Reshaping a nanobody against a MazG-like protein

The surface covered by this nanobody lay across neighboring helices of a MazG-like nucleotide pyrophosphohydrolase family protein from Bacillaceae. It combined aromatic and aliphatic side chains with a stretch of basic residues and a stretch of acidic ones. Every structure and effect described here was computed, with outcomes taken from a prediction model's assessment of the interface and none confirmed by experiment.

Target sequence: MSDKNIVTETQESFYIYIERVARGAMNIAEKIREEQVGEAMNMIADFSEGVMWISQVIELMKNQNYKIDIDPTKLNEFLSEINEGLEREDYVIVADLFEYEIHPFFKQSQGERFIFEG

Starting nanobody, numbered sequentially along the chain: DVQLVESGGGLVQPGGSLRLSCAASGFTFSPLRMSWFRQAPGKEREFIGAINQLLGLRYYADSEKGRFTISRDNSKNTLYLQMNSLRPEDTAVYYCAATYGLSVNKAEKTDYWGQGTLVTVSS

Predicted starting complex, target first:
Amino acid sequence: MSDKNIVTETQESFYIYIERVARGAMNIAEKIREEQVGEAMNMIADFSEGVMWISQVIELMKNQNYKIDIDPTKLNEFLSEINEGLEREDYVIVADLFEYEIHPFFKQSQGERFIFEG
Amino acid sequence: DVQLVESGGGLVQPGGSLRLSCAASGFTFSPLRMSWFRQAPGKEREFIGAINQLLGLRYYADSEKGRFTISRDNSKNTLYLQMNSLRPEDTAVYYCAATYGLSVNKAEKTDYWGQGTLVTVSS
């Protein structure tokens, strides 16, 4: 087995996951607006796990001389804004964040690919 | 490719216990959400529960409260379903599943399936 297979498989999983997170962001906004807050909270927890994974993959691929034009600091900003909205129980703002900021970010990110720079 | 192989099914008496295993391969570092479904004769596949790959958060269908426990062993890349207090209505083919979806508990939204393992609960 070679490390090339693991790198390629991780990149392919990354591309699939980015597309699913984009769709998931809209689903979260819809669940909040349908007053299904308990299910939305579970989905937000999954989103947080996904953000952690995305950030880790970008770092690991950088160590393998791959770069992708996706800014992981923006992801941390999203998590902070989500937490602030949830603490205030301002579900309208949280839903709007997912639909109007998080969804477009990941929709744009779907077109990005890892580029080898070694 | 992702491959999922279930094992541990068999014949068990009512009130008994079984532990099902799902050996996963084809991914090493992935945010796949792993889950268990079952399909009784003549019925649609039914969600049992799921576990996040990275955080280990567990979700269970409301109908399965208290008798089934999902767990995993990351060193073996294996998912488990511990079933206790089994009843004849638990007779079904049990499927391991994986998806790149956020909290999607529907068979039609599942990306990968195992071939299933039969559990028969009968006297």
């Amino acid at each position: 087995m070679s490390d090339k297979n693991i790198v390629t498989e991780t990149q392919e999983s990354f591309y699939i996951y980015i597309e699913r997170v984009a769709r998931g962001a809209m689903n979260i906004a819809e669940k909040i607006r349908e007053e299904q807050v308990g299910e939305a909270m579970n989905m937000i927890a999954d989103f947080s796990e996904g953000v952690m994974w995305i950030s880790q993959v970008i770092e690991l691929m950088k160590n393998q001389n791959y770069k992708i034009d996706i800014d992981p600091t923006k992801l941390n900003e999203f998590l902070s804004e989500i937490n602030e909205g949830l603490e205030r129980e301002d579900y309208v703002i949280v839903a709007d964040l997912f639909e109007y900021e998080i969804h477009p970010f990941f929709k744009q990110s779907q077109g990005e690919r890892f580029i080898f720079e070694g | 490719d992702v491959q999922l192989v279930e094992s541990g099914g068999g014949l068990v008496q009512p009130g008994g216990s079984l532990r099902l295993s799902c050996a996963a391969s084809g991914f090493t570092f992935s945010p796949l959400r792993m889950s268990w479904f079952r399909q009784a004769p003549g019925k649609e596949r039914e969600f049992i529960g799921a576990i996040n790959q990275l955080l280990g958060l567990r979700y269970y269908a409301d109908s399965e409260k208290g008798r089934f426990t999902i767990s995993r062993d990351n060193s073996k890349n294996t998912l488990y379903l511990q079933m206790n207090s089994l009843r004849p209505e638990d007779t079904a083919v049990y499927y391991c599943a994986a998806t790149y979806g956020l909290s999607v508990n529907k068979a039609e939204k599942t990306d990968y399936w195992g071939q299933g393992t039969l559990v028969t609960v009968s006297s």

Each mutant was made from the best design so far, the incumbent, and compared with it.

The first mutant changed leucine 57 to arginine in CDR2 and serine 103 to aspartate in CDR3. Leu57 had only grazed the target's Ala45, while Ser103 lay against target Met43 and hydrogen bonded through its backbone to Asp46. The predicted effect was strongly positive, and both substitutions were kept. Arg57 formed a salt bridge with target Asp46 and hydrogen bonds with Asn42, and Asp103 bonded to target Asn27. The binder's Lys106 also paired with target Glu39, though close to the like charge of Lys31. A positive side chain plausibly suited the acidic stretch, but neither substitution was tested alone.

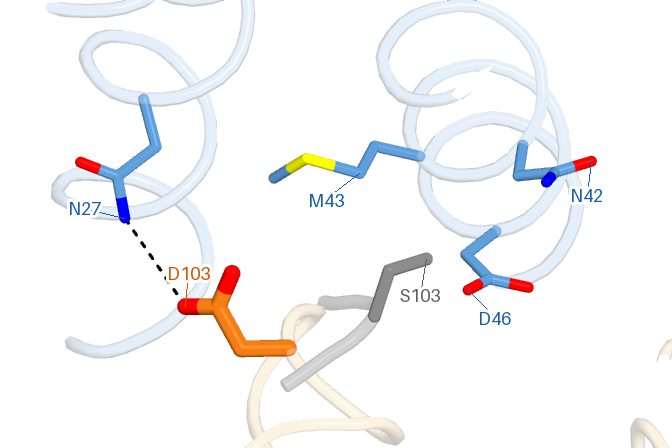
Serine 103 to aspartate, with the old side chain in gray, the new one in orange, and target residues Asn27, Asn42, Met43 and Asp46 in blue. Only one of the repeated predictions is pictured each time, with dashes for its possible hydrogen bonds; a bond that most other predictions lack is treated as absent in the text.

Next came leucine 55 to threonine in CDR2. The leucine had rested on target Glu49 and Met52, with a backbone hydrogen bond to the glutamate. The modelled interface improved, making this the incumbent. Thr55 gave up Met52 but stayed against Glu49 and hydrogen bonded to it, suggesting that a small hydroxyl side chain was a better neighbor for the carboxylate.

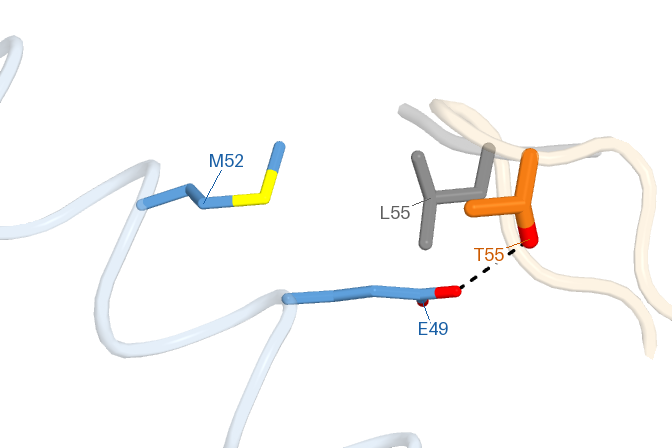
Leucine 55 to threonine, beside target Glu49 and Met52.

Arginine 57 to lysine altered a residue that by now lay on target Ala45 and formed salt bridges with both Asp46 and Glu49. This mutant was inferior by the score. Lys57 retained only a glancing contact with Ala45. Charge alone was apparently insufficient, perhaps because arginine's broad guanidinium group can span neighboring carboxylates more easily than lysine's amine.

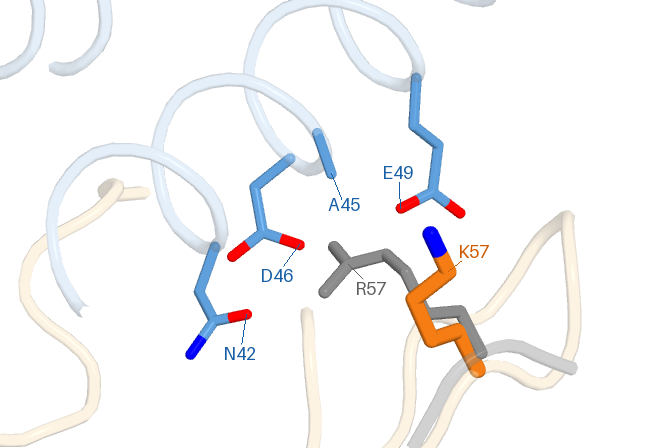
Arginine 57 to lysine, with target Asn42, Ala45, Asp46 and Glu49.

Another mutant combined arginine 57 to histidine with threonine 99 to asparagine, replacing the same bridging arginine and a CDR3 residue that just brushed target Arg20. The pair was computed to be unfavorable. His57 hydrogen bonded to target Asn42 but made no salt bridge, and Asn99 remained marginal. The shorter, mostly neutral histidine was the likelier cause, although it was not isolated.

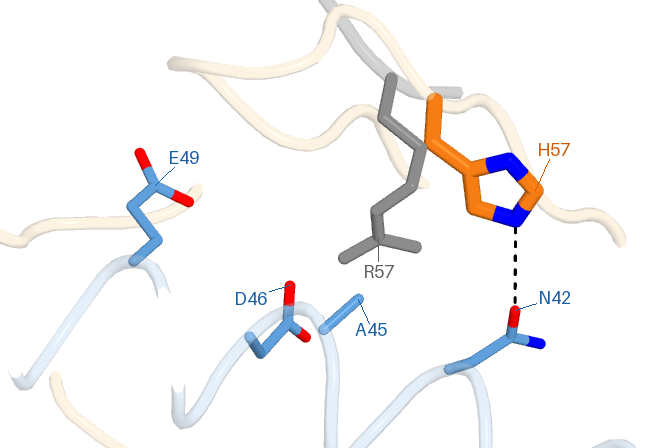
Arginine 57 to histidine, with target Asn42, Ala45, Asp46 and Glu49.

In CDR1, threonine 28 to serine was paired with phenylalanine 29 to tyrosine. Thr28 had no consistent partner, whereas Phe29 sat on a hydrophobic patch formed by target Trp53, Val57 and Leu60. Binding was predicted to weaken greatly. The mutant could not be placed reliably on the target, so there were no contacts to explain the result. An added hydroxyl on a nonpolar patch was one possible cost.

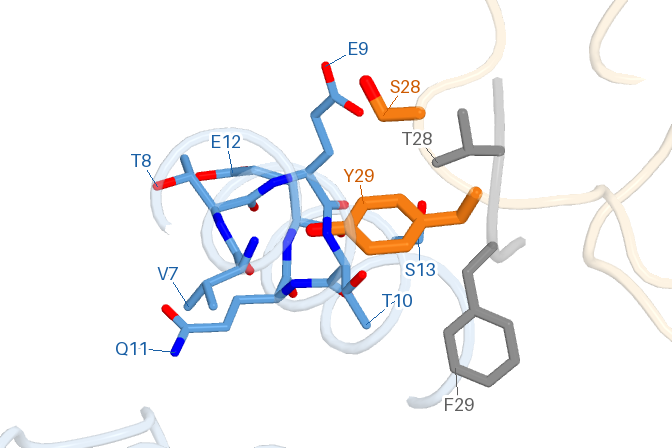
Phenylalanine 29 to tyrosine and threonine 28 to serine, laid onto the earlier design's pose, with target residues Val7 through Ser13.

Proline 31 to isoleucine changed another CDR1 residue, one that nestled against target Tyr17 and Trp53. The predicted effect was strongly negative, and again no dependable pose emerged. Proline's ring restricts the backbone and often stacks well on aromatic rings, so loop shape or fit may have suffered.

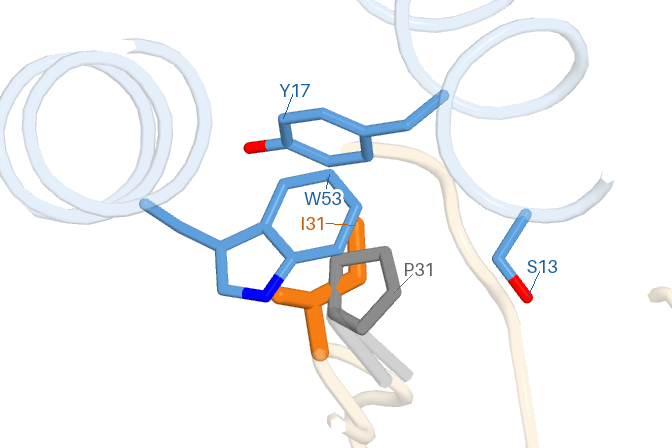
Proline 31 to isoleucine, near target Ser13, Tyr17 and Trp53.

The following mutant carried asparagine 105 to tyrosine and lysine 109 to glutamate, both in CDR3. Asn105 had hydrogen bonded to target Glu39, and Lys109 had sat near target Arg23, another positive charge. The modelled interface improved markedly, and this became the incumbent. Tyr105 lay across target Glu39 and Met43 and bonded to Asn42, while Glu109 formed a salt bridge with Arg23. The binder's Tyr59 and Tyr100 gained packing, although Asp103 lost its bond to target Asn27. Turning repulsion into attraction and adding a broad ring probably both helped.

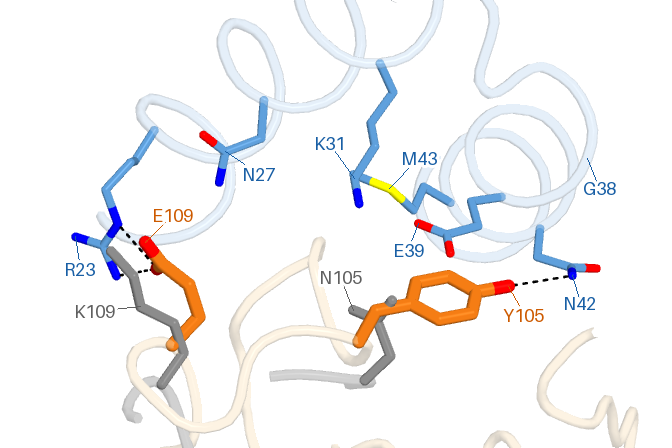
Asparagine 105 to tyrosine and lysine 109 to glutamate, with target residues including Arg23, Glu39, Asn42 and Met43.

Tyrosine 105 to leucine then replaced the ring that touched target Glu39, Asn42 and Met43. It was predicted to weaken binding. Leu105 reached only Glu39, and the salt bridges from binder Asp103 to target Lys31 and from binder Glu109 to target Arg23 disappeared. Tyrosine's reach and hydroxyl seemed to offer something that hydrophobicity alone did not.

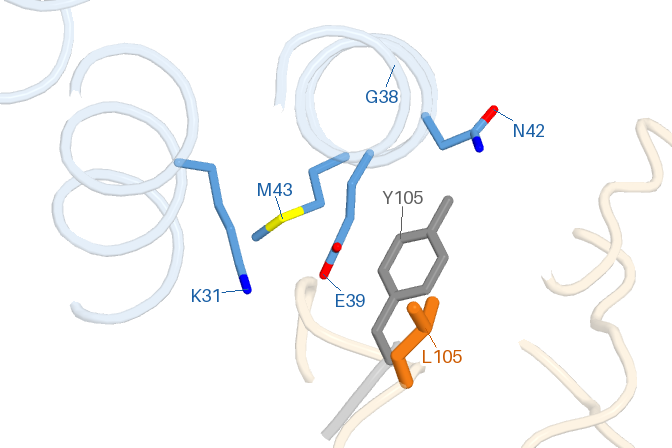
Tyrosine 105 to leucine, with target Lys31, Gly38, Glu39, Asn42 and Met43.

Arginine 33 to leucine came together with tyrosine 105 to arginine. Arg33, in CDR1, had formed a salt bridge with target Asp46, and Tyr105 had spanned target Glu39, Asn42 and Met43. By the score, the result was inferior. Leu33 still touched Asp46 but could not pair with its charge. Arg105 gained a salt bridge to Glu39 while losing Asn42 and Met43, and binder Leu102 lost some packing. The new ion pair apparently did not repay the combined losses.

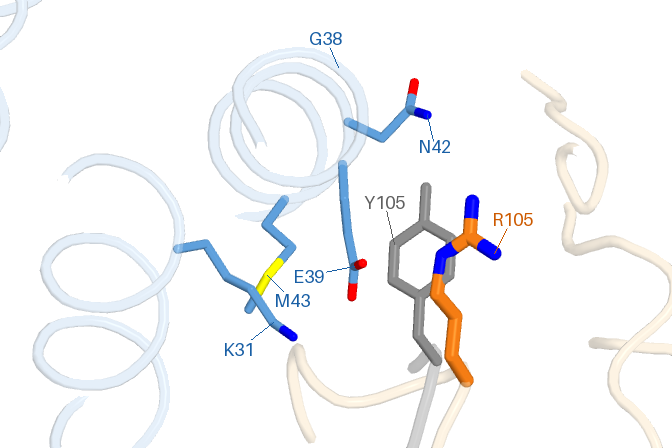
Tyrosine 105 to arginine, with target Lys31, Gly38, Glu39, Asn42 and Met43.

Elsewhere in CDR3, glycine 101 to arginine accompanied tyrosine 112 to tryptophan. Gly101 had lightly touched target Arg20, and Tyr112 had made no lasting contact. The combination was computed to be highly unfavorable. Arg101 pressed against Arg20 and approached target Arg23, while Trp112 still found no partner. Repulsion among the arginines was the most likely explanation, though losing glycine's flexibility could also have mattered.

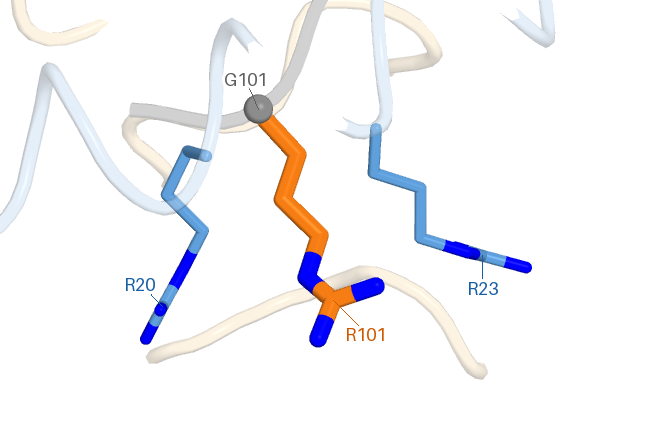
Glycine 101 to arginine, beside target Arg20 and Arg23.

Arginine 57 to tyrosine returned to the residue bridging target Asp46 and Glu49. The modelled interface deteriorated sharply. Tyr57 rested on target Ala45 and bonded to Asn42, but the salt bridges were gone, as was binder Thr55's bond to Glu49. As with lysine and histidine, failure to engage the acidic pair seemed to be the problem.

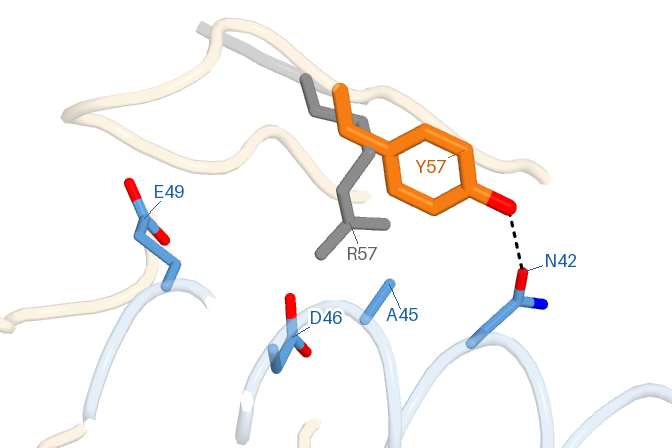
Arginine 57 to tyrosine, with target Asn42, Ala45, Asp46 and Glu49.

Aspartate 103 to tryptophan replaced a side chain that lay against target Asn27 and Met43 and paired with Lys31. This mutant was far inferior by the score. Trp103 touched the same residues and added a hydrogen bond to target Glu39, but lacked the salt bridge. A small acid probably suited this spot better than a bulky ring.

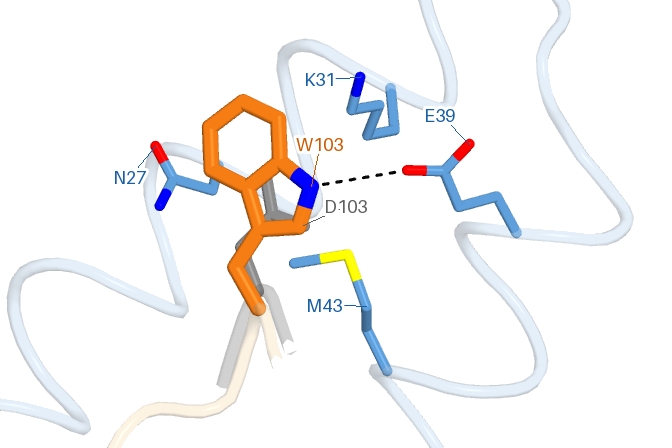
Aspartate 103 to tryptophan, with target Asn27, Lys31, Glu39 and Met43.

Leucine 102 to phenylalanine was combined with tyrosine 105 to aspartate. Leu102 had occupied a pocket between helices, lined by target Tyr17, Val21, Gly24, Asp46 and Phe47, while Tyr105 covered target Glu39 and Met43. The predicted effect was large and negative. Phe102 kept the pocket contacts and also reached target Ile28, but Asp105 lost the ring's packing and put a negative charge beside Glu39. That made the aspartate the more obvious suspect, leaving phenylalanine's own effect unresolved.

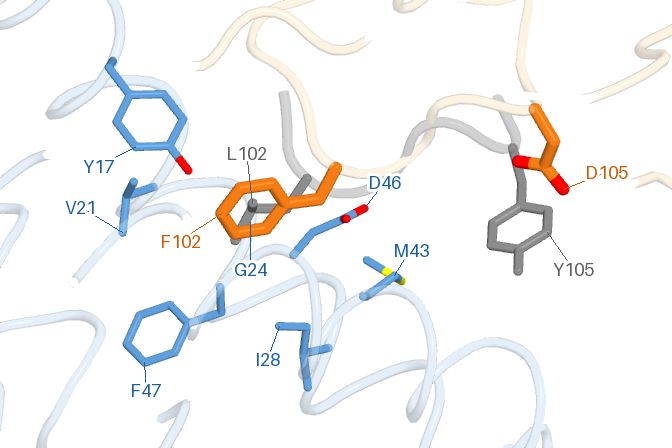
Leucine 102 to phenylalanine and tyrosine 105 to aspartate, with target residues including Tyr17, Val21, Ile28, Met43 and Phe47.

Serine 30 to threonine and leucine 54 to phenylalanine both fell near target Trp53. Ser30 had skimmed that residue and target Ser13, and Leu54 had leaned on the tryptophan. Together they were predicted to weaken binding substantially. Thr30 made no stable contact, Phe54 shifted onto target Glu49, and binder Arg57 lost its hold on Ala45 and Glu49. The larger ring may have crowded the polar contacts of CDR2.

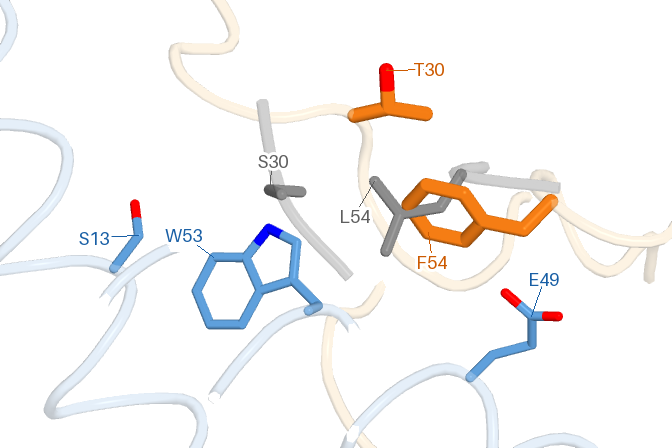
Leucine 54 to phenylalanine and serine 30 to threonine, with target Ser13, Glu49 and Trp53.

Tyrosine 59 to glutamate was paired with leucine 102 to arginine. Tyr59, in CDR2, had lain against target Asn42 and Asp46 and bonded to the latter, while Leu102 filled the pocket. The outcome was computed to be very unfavorable. The nanobody adopted a different pose, in which Glu59 had no steady partner and Arg102 formed a salt bridge with Asp46 while stretching along target Tyr17, Glu49, Gly50 and Trp53. An acid facing an acidic surface, a charge in a largely nonpolar pocket, or both could have driven the shift.

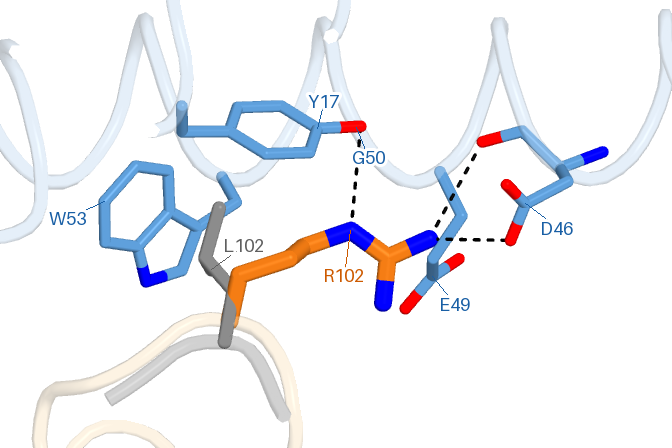
Leucine 102 to arginine, with the old binder laid onto the new pose and target Tyr17, Asp46, Glu49, Gly50 and Trp53 drawn.

The best design overall was therefore the incumbent carrying Thr55, Arg57, Asp103, Tyr105 and Glu109. It was far superior to the start by the score, and its interface was predicted with confidence.

Final nanobody: DVQLVESGGGLVQPGGSLRLSCAASGFTFSPLRMSWFRQAPGKEREFIGAINQLTGRRYYADSEKGRFTISRDNSKNTLYLQMNSLRPEDTAVYYCAATYGLDVYKAEETDYWGQGTLVTVSS

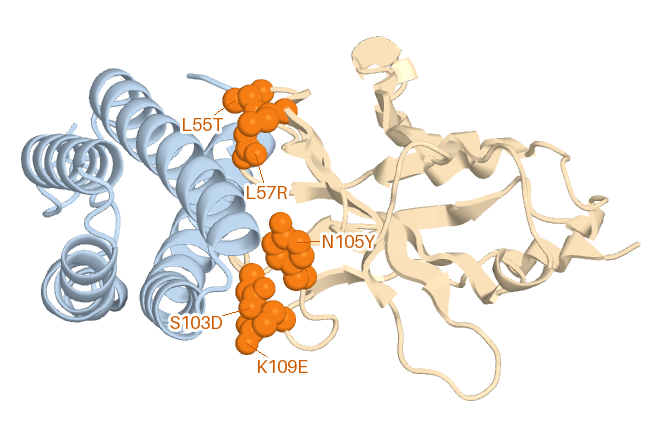
The whole final complex, with the target in pale blue, the binder in pale orange, and side chains that differ from the start as orange spheres.

Taken together, the predictions favored a binder that matched the target's charges locally. Target Asp46 and Glu49 were best met by arginine at binder position 57, supported by Arg33 and hydrogen bonds from Asn52, Thr55 and Tyr59. The basic stretch called for acids, with binder Asp111, Glu109 and Asp103 facing target Arg20, Arg23 and Lys31, respectively.

The favored packing placed binder Phe29, Pro31 and Leu54 around target Trp53, Leu102 in the pocket between helices, and Tyr105 across target Glu39 and Met43. Binder Tyr100 lay along the target from Ser13 to Arg20, although it, like Asn52 and Asp111, was never varied. The predictions argued against placing like charges together, as with arginine at 101 or aspartate at 105, against trading salt bridges for bulky rings at 57 or 103, and against disturbing the nonpolar contacts of CDR1.